Designing an antibody against a DUF4404 protein

The target is a bacterial DUF4404 domain-containing protein: MIQNTIEKIEERLKKAESLTEENKAELINLLSTLKAEIIELSNTHSEHAESITGFTELSAREATRKEKNPELMKLSLEGLAASVEGFETSHPTLVGVVNRICTALSNLGI

The starting Fv, with heavy (HC) and light (LC) chains each numbered sequentially: VH: EVQLQQSGPELVKPGASVKVSCKASGYTFTNYDIYWVKQNHGESLEWIAYIDPIIDKTFYNQKFQGKATVTLDKSSSTAFMHLNSLTSEDSAVYYCARDLNRDGFWGQGTLVTVSA VL: QAVVTQESALTTSPGETVTLTCRSSTGPITPGGGHNWVQEKPDHLFSGLIGVLNLRFPGVPARFSGSLTGDKAVLTITGAQTEDEAIYFCALGEGHTVVFGGGTKLTVL

The two are predicted to dock like this:
């Protein structure tokens, strides 16, 4: 489920017409790290792992739309950032990769 | 001005197939998923499938695997659902809907009646 | 498989606040996951109300609002009107799947 959703996000990014090859490569690398972190997290915090996955998919879909929905984009990115609150000490790599994904996707939505 | 216009009612015999169309207008067709929903006897709703036009992938309710096939024609902004090997249990109203989680536009429904 | 449960019927009065619930059998509803509320009016007229992140769809009156609490999605109608008499379906997503509840018939007297 988590793995399948991340693979769907990767495919969407690869096919997005508005992305440069540099942005695609950056996001795909970040998603690879995120997948590993979420799979590990799912062993002890399955609900958080699912929430992070859902917000990531939502944020990526909204950032790559031709006709943007700014309210949904903003809420999606805020939800993604919030989904890792409290993991700063125990899962610093997870928090770091999520913050980098939020920044990268926010730059696309602008 | 967003519209999802479905094909007309079908009256068919058991074992036949039908193809329901859903013509979209008033928006960029590839910007939204298309969902297909069955309404049983004017009451319950069952999700059949949705198709993601960006990645050209379809996701099916397991219950409808082998029964329904959904496709798109991007050049005509039309979604299709093919139902095969029809039985009386397939008699229902079938709806297309745009991206259920993100907006509220539904087609008018297509009545399929399977009668011996 | 997940079962989504809704009240079968509710009765309210014009001006009252009413809440409709939608409960998943599989536990908590993920905040970033898919969910939606749909209204069915007479003659099979379906329209969406609320979607992901409890976003109200364009043209839907402000009296409709959504929330998520644990294993429940909740639709609130603040100041119900007689035109709100309808059947309300919720749908919950898990991964690529969508499961509809049985629908709640709301009567406004």
């Amino acid at each position: 489920m988590i793995q399948n959703t991340i693979e769907k996000i990767e495919e969407r990014l690869k096919k997005a017409e508005s992305l440069t090859e540099e942005n695609k490569a950056e996001l795909i690398n970040l998603l690879s790290t995120l997948k590993a972190e979420i799979i590990e997290l799912s062993n002890t915090h399955s609900e958080h792992a699912e929430s992070i996955t859902g917000f990531t998919e939502l944020s990526a879909r909204e950032a790559t739309r031709k006709e943007k929905n700014p309210e949904l984009m903003k809420l999606s990115l805020e939800g993604l950032a919030a989904s890792v609150e409290g993991f700063e000490t125990s899962h610093p790599t997870l928090v770091g990769v999520v913050n980098r994904i939020c920044t990268a996707l926010s730059n696309l939505g602008i | 001005e967003v519209q999802l216009q479905q094909s007309g009612p079908e009256l068919v015999k058991p074992g036949a197939s039908v193809k329901v169309s859903c013509k979209a207008s008033g928006y960029t067709f590839t910007n939204y998923d298309i969902y297909w929903v069955k309404q049983n006897h004017g009451e319950s709703l069952e999700w059949i499938a949705y198709i993601d036009p960006i990645i050209d992938k379809t996701f099916y309710n397991q219950k409808f695997q082998g029964k329904a096939t959904v496709t798109l024609d991007k050049s005509s902004s039309t979604a299709f659902m093919h139902l095969n090997s029809l039985t009386s249990e397939d008699s229902a109203v079938y709806y297309c809907a745009r991206d259920l989680n993100r907006d509220g536009f539904w087609g008018q429904g297509t009545l399929v009646t399977v009668s011996a | 498989q997940a079962v989504v449960t809704q009240e079968s019927a509710l009765t309210t009065s014009p001006g009252e606040t009413v809440t409709l619930t939608c409960r998943s059998s599989t536990g908590p509803i993920t905040p970033g996951g898919g969910h939606n509320w749909v209204q069915e009016k007479p003659d099979h007229l379906f329209s969406g109300l609320i979607g992901v992140l409890n976003l109200r769809f364009p043209g839907v009156p402000a009296r409709f609002s959504g929330s998520l609490t644990g294993d429940k999605a909740v639709l609130t109608i603040t100041g119900a009107q007689t035109e709100d008499e309808a059947i309300y379906f919720c749908a919950l997503g898990e991964g690529h799947t969508v499961v509809f509840g049985g629908g709640t018939k709301l009567t406004v007297l």

All complexes described here are modelled, and all binding outcomes are predictions rather than measurements.

Problem: HC Phe59 rests against target Lys8. Would you expect HC p.Phe59Leu to destabilise the complex?

Solution: Yes, the complex is predicted to be greatly destabilised, and the starting design remains the incumbent, our best so far. The mutant has no reliable pose. A flat aromatic ring may support the lysine's long side chain better than leucine can.

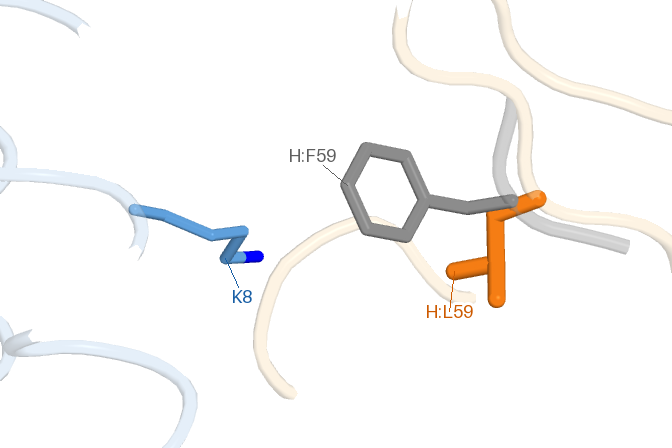
HC p.Phe59Leu beside target Lys8, with the old side chain gray, the new one orange and target residues blue. These views use one predicted model apiece and draw its polar contacts as dashes; some don't hold up in repeat predictions, and the text doesn't count them.

Problem: HC Thr28 hydrogen-bonds to target Glu67. Does HC p.Thr28Asn undermine what the incumbent does well?

Solution: No, it is predicted to keep pace, and the incumbent stays. Asparagine gives up the bond and only grazes target Lys66, suggesting that this bond contributes little.

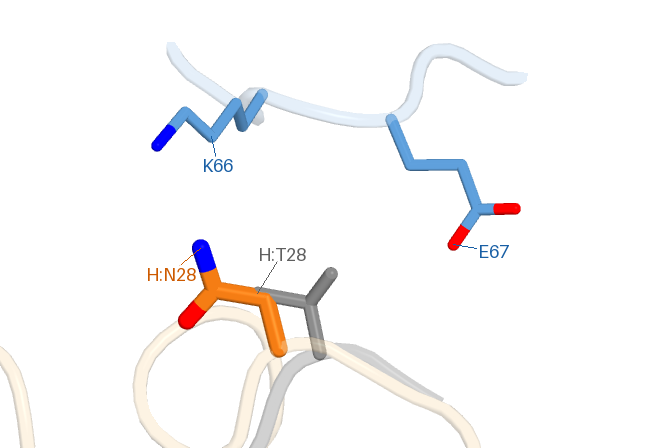
HC p.Thr28Asn with target Lys66 and Glu67.

Problem: LC Gly95 just brushes target Met1. Is LC p.Gly95Leu deleterious to binding?

Solution: No, it is predicted to be advantageous, and this mutant becomes the incumbent. Leucine packs against target Met1 and Thr5, although LC Leu53 loses touch with target Leu72. The added side chain probably buries surface that glycine leaves uncovered.

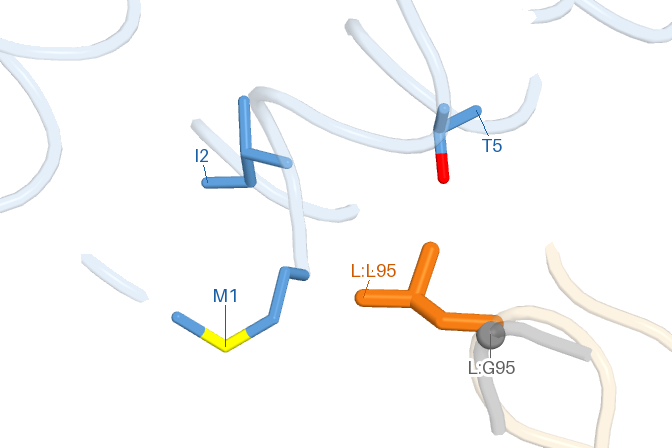
LC p.Gly95Leu with target Met1, Ile2 and Thr5.

Problem: HC Tyr50 hydrogen-bonds to target Lys8. Does HC p.Tyr50Arg cost us anything in binding?

Solution: Yes, much predicted binding is lost, so we keep the incumbent. No dependable pose emerges. Arginine cannot accept the lysine's hydrogen bond, and its positive charge probably suits this basic patch poorly.

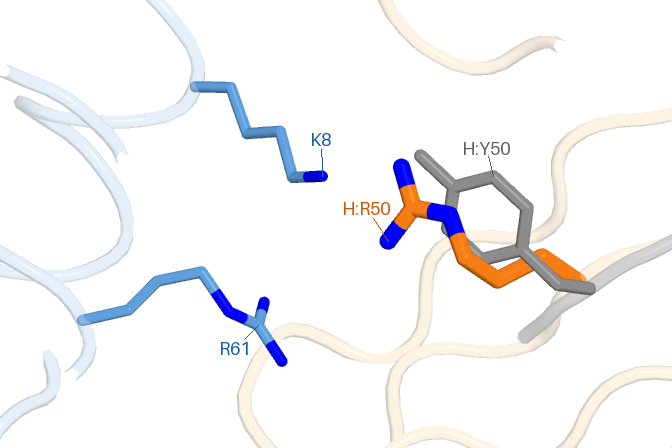
HC p.Tyr50Arg overlaid on the incumbent's pose, with target Lys8 and Arg61.

Problem: HC Thr28 bonds to target Glu67, HC Asp52 forms salt bridges with target Arg12 and Arg61, HC Lys57 has no steady contact, and LC Val52 meets target Leu58. How is the thermodynamic favourability of binding affected by HC p.Thr28Asn, p.Asp52Trp and p.Lys57Arg with LC p.Val52Trp?

Solution: It goes down sharply in the prediction, and the incumbent stands. The pose becomes uncertain. The position 28 substitution is neutral alone, so lost salt bridges or bulky tryptophans are likelier causes, though we cannot separate them.

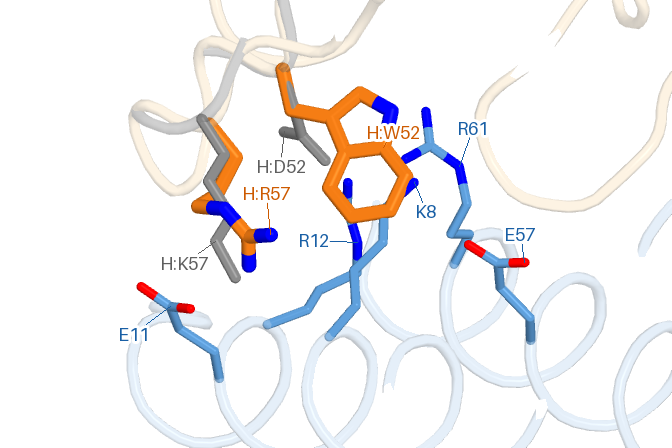
HC p.Asp52Trp and p.Lys57Arg overlaid on the incumbent's pose, with target Lys8, Glu11, Arg12, Glu57 and Arg61.

Problem: HC Asp33 forms a salt bridge with target Arg61. Would you expect HC p.Asp33His to destabilise the complex?

Solution: Yes, severe destabilisation is likely, and the substitution is dropped. The model yields no trustworthy pose. Histidine is larger and mostly uncharged, so it presumably cannot replace the carboxylate as the arginine's partner.

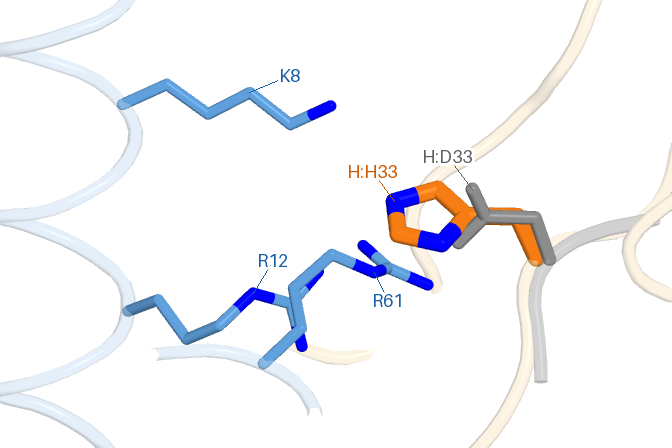
HC p.Asp33His overlaid on the incumbent's pose, with target Lys8, Arg12 and Arg61.

Problem: HC Thr28 and Tyr50 bond to target Glu67 and Lys8, respectively. LC Gly32 skims target Ser51, Gly54 and Phe55, while LC Leu53 lies against target Phe55, Leu58 and Leu75. Do HC p.Thr28Ser and p.Tyr50Met with LC p.Gly32Tyr and p.Leu53Pro undermine the incumbent?

Solution: Yes, they undermine its predicted binding badly, and none is kept. The mutant cannot be placed with confidence. Methionine lacks tyrosine's hydroxyl, the new tyrosine may crowd the target helix, and proline may distort a hydrophobic contact. Any of these could be responsible.

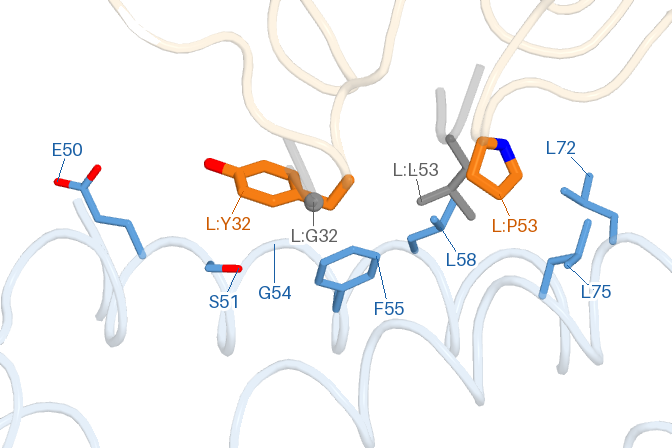
LC p.Leu53Pro and p.Gly32Tyr with target Glu50, Ser51, Gly54, Phe55, Leu58, Leu72 and Leu75.

Problem: LC Pro31 sits against target Phe55. Is LC p.Pro31Ala deleterious to binding?

Solution: Yes, it is predicted to be deleterious, and the incumbent stays. Alanine still reaches target Phe55, but LC Thr30 loses its hydrogen bond to target Glu50. The small side chain may cover the ring less well or let the loop shift.

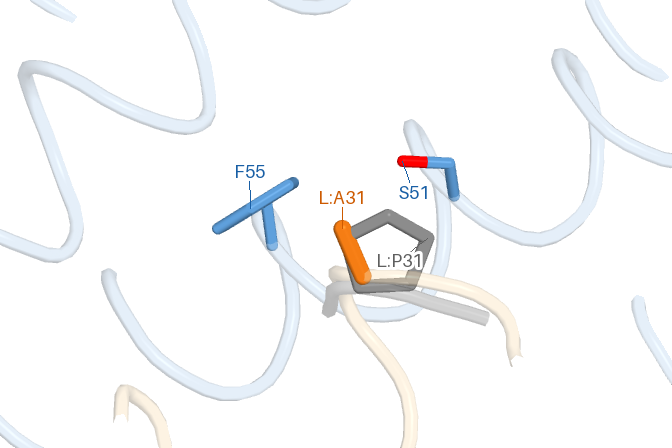
LC p.Pro31Ala with target Ser51 and Phe55.

Problem: HC Asp99 forms salt bridges with target Arg61 and Arg65, and LC Leu55 touches target Glu71 and Leu72. Does combining HC p.Asp99Tyr with LC p.Leu55Gln cost us anything?

Solution: Yes, the predicted loss of binding is large, and both are discarded. No convincing pose remains. One substitution removes a charge partner and the other makes a hydrophobic contact polar, so either or both may matter.

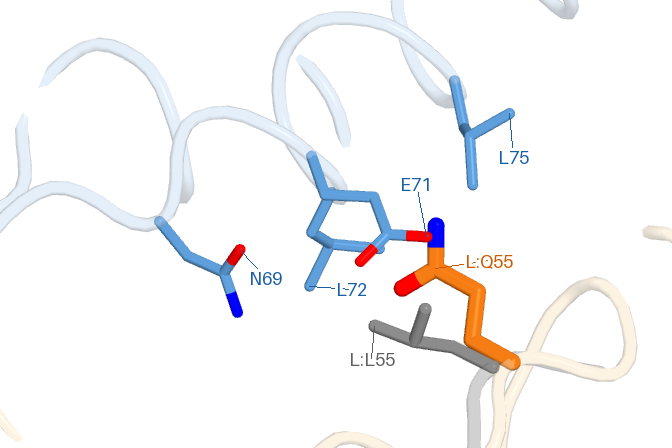
LC p.Leu55Gln overlaid on the incumbent's pose, with target Asn69, Glu71, Leu72 and Leu75.

Problem: HC Asn31 packs against target Arg65, bonds to it through a backbone group, and bonds to the backbone of target Lys66. How is the favourability of binding affected by HC p.Asn31Asp?

Solution: It is predicted to go up, giving a new incumbent. Aspartate lies against target Arg65 and Lys66 and bonds to the backbone of target Lys66 and Glu67. HC Tyr32 gains a bond to target Arg65, and LC Leu95 reaches target Ile2. A negative charge probably suits this largely basic loop enough to offset the nearby target Glu67 and the loss of HC Asp99's salt bridge to target Arg65.

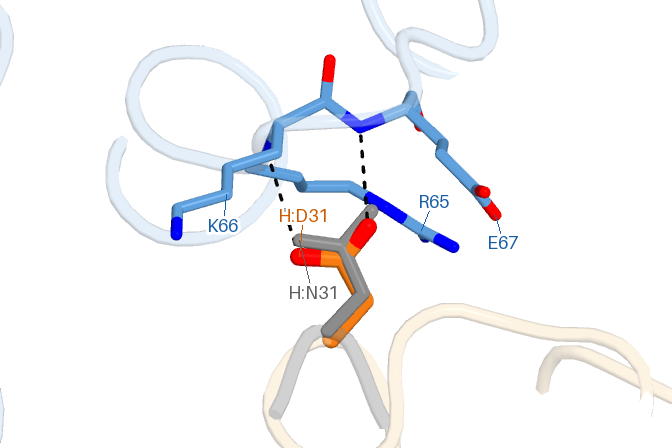
HC p.Asn31Asp with target Arg65, Lys66 and Glu67.

Problem: HC Thr28 and Asp31 engage the target loop around Lys66, LC Pro31 meets target Phe55, and LC His96 bonds to target Thr5. Would you expect HC p.Thr28Asn and p.Asp31Asn with LC p.Pro31Leu and p.His96Gly to destabilise the complex?

Solution: Yes, the complex is likely much less stable, so the incumbent holds. HC Asn28 scarcely reaches target Glu67, HC Asn31 bonds to it, LC Leu31 still meets target Phe55, and LC Gly96 has no steady contact. Elsewhere, HC Tyr32 leaves target Arg65 and HC Asp52 loses a salt bridge to target Lys8. Undoing the favourable aspartate probably contributes, but no substitution is isolated.

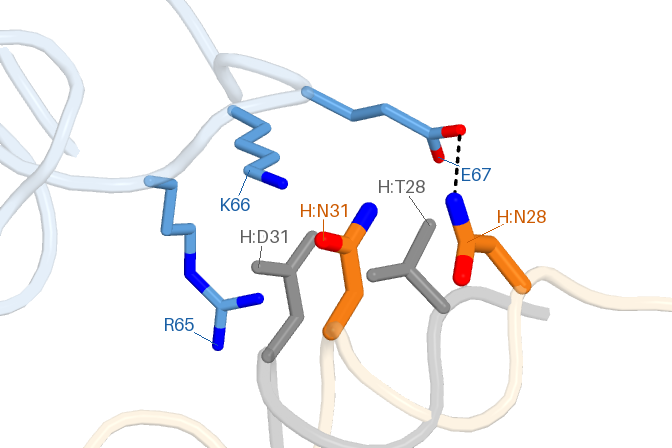
HC p.Asp31Asn and p.Thr28Asn with target Arg65, Lys66 and Glu67.

Problem: HC Ile54 packs against target Arg12, LC His96 bonds to target Thr5, and HC Asn101 and LC Gly93 lack steady contacts. Do HC p.Ile54Leu and p.Asn101Tyr with LC p.Gly93Ala and p.His96Gly undermine the incumbent?

Solution: No, they are predicted to build on it, and all four are carried forward. HC Leu54 touches target Arg12 and Lys15, while the other new residues make no steady contact. HC Asp99 again pairs with target Arg65 and LC Leu55 reaches target Leu75, although HC Thr28 and Tyr32 lose hydrogen bonds. The gain belongs to the set, and suggests that LC His96 is dispensable.

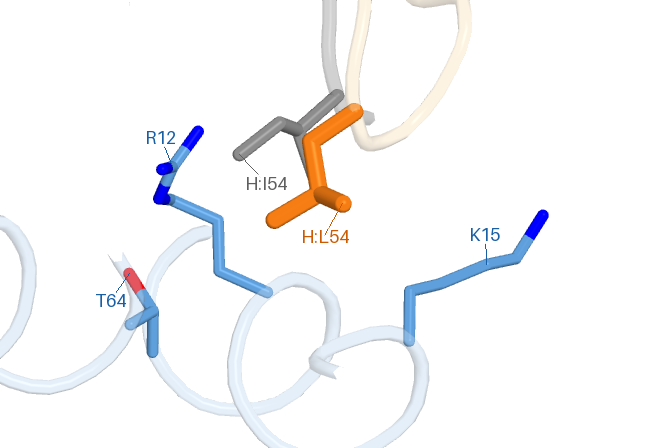
HC p.Ile54Leu with target Arg12, Lys15 and Thr64.

Problem: Neither LC Phe57 nor LC Glu94 steadily touches the target. Is the pair LC p.Phe57Leu and p.Glu94Leu deleterious to binding?

Solution: No, it is predicted to be advantageous, and the mutant takes over as incumbent. LC Leu57 makes no steady contact, but LC Leu94 settles against target Gly54, Glu57 and Leu58. HC Tyr101 now meets target Leu58 and bonds to target Arg65. Replacing an acid with a hydrophobic group near target glutamates plausibly helps, though neither substitution is tested alone.

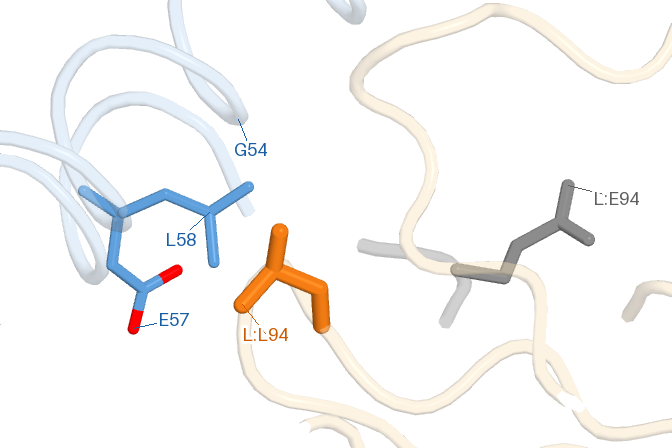
LC p.Glu94Leu with target Gly54, Glu57 and Leu58, the earlier binder overlaid on the mutant's pose.

Problem: HC Leu54 touches target Arg12 and Lys15, and LC Pro31 meets target Phe55. Does HC p.Leu54Val with LC p.Pro31Lys cost us anything?

Solution: No, predicted binding roughly holds, and the incumbent stays. Valine keeps only target Arg12, while lysine still packs against target Phe55, perhaps using its long hydrocarbon stem. HC Asp56 gains a salt bridge to target Lys15, which may offset contacts lost by HC Tyr101 and LC Leu94.

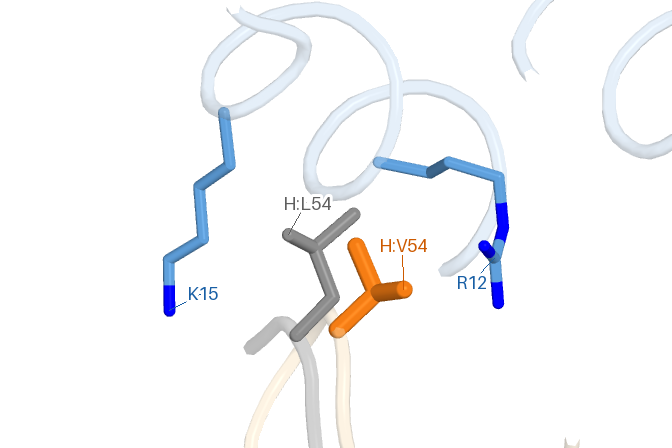
HC p.Leu54Val with target Arg12 and Lys15.

Problem: HC Tyr32 lies against target Arg65. How is the favourability of binding affected by HC p.Tyr32Trp?

Solution: It goes down in the prediction, and we retain the incumbent. Tryptophan still touches target Arg65, but HC Asp99 and Tyr101 lose their bonds to it, and HC Tyr101 leaves target Leu58. The larger ring may disturb its neighbours, although similar losses are tolerated in other mutants.

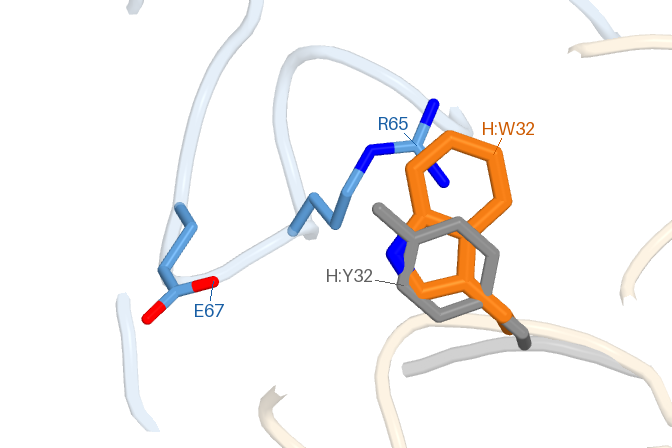
HC p.Tyr32Trp with target Arg65 and Glu67.

The best design carries HC p.Asn31Asp, p.Ile54Leu and p.Asn101Tyr with LC p.Phe57Leu, p.Gly93Ala, p.Glu94Leu, p.Gly95Leu and p.His96Gly. It has a confidently modelled interface and is predicted to bind far better than the start.

Its sequence is: VH: EVQLQQSGPELVKPGASVKVSCKASGYTFTDYDIYWVKQNHGESLEWIAYIDPLIDKTFYNQKFQGKATVTLDKSSSTAFMHLNSLTSEDSAVYYCARDLYRDGFWGQGTLVTVSA VL: QAVVTQESALTTSPGETVTLTCRSSTGPITPGGGHNWVQEKPDHLFSGLIGVLNLRLPGVPARFSGSLTGDKAVLTITGAQTEDEAIYFCALALLGTVVFGGGTKLTVL

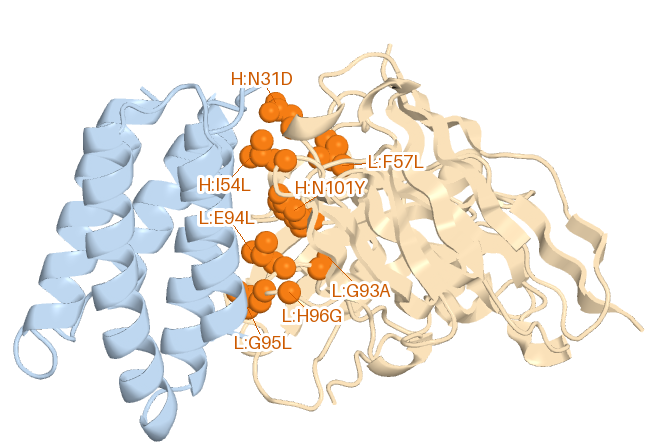
The whole final complex, with the target pale blue, the binder pale orange and side chains that differ from the start as orange spheres.

Against the target's basic patch of Lys8, Arg12, Arg61 and Arg65, the predictions favour aspartates at HC 31, 33, 52 and 99, supported by HC Tyr32, Tyr50 and Phe59. Against target Phe55, Leu58, Leu72 and Leu75, they favour keeping hydrophobic LC Pro31, Val52, Leu53 and Leu55. Leucines at LC 94 and 95 extend the packing across the target helix around Gly54 and to target Met1. HC 28 and 54 and LC 96 appear more forgiving.

The predictions argue against removing those aspartates, putting arginine at HC 50, losing the ring at HC 59, enlarging the ring at HC 32 or shrinking LC 31 to alanine. Evidence for HC 52 and 99 and for LC 52, 53 and 55 is less direct, because they change only alongside other substitutions.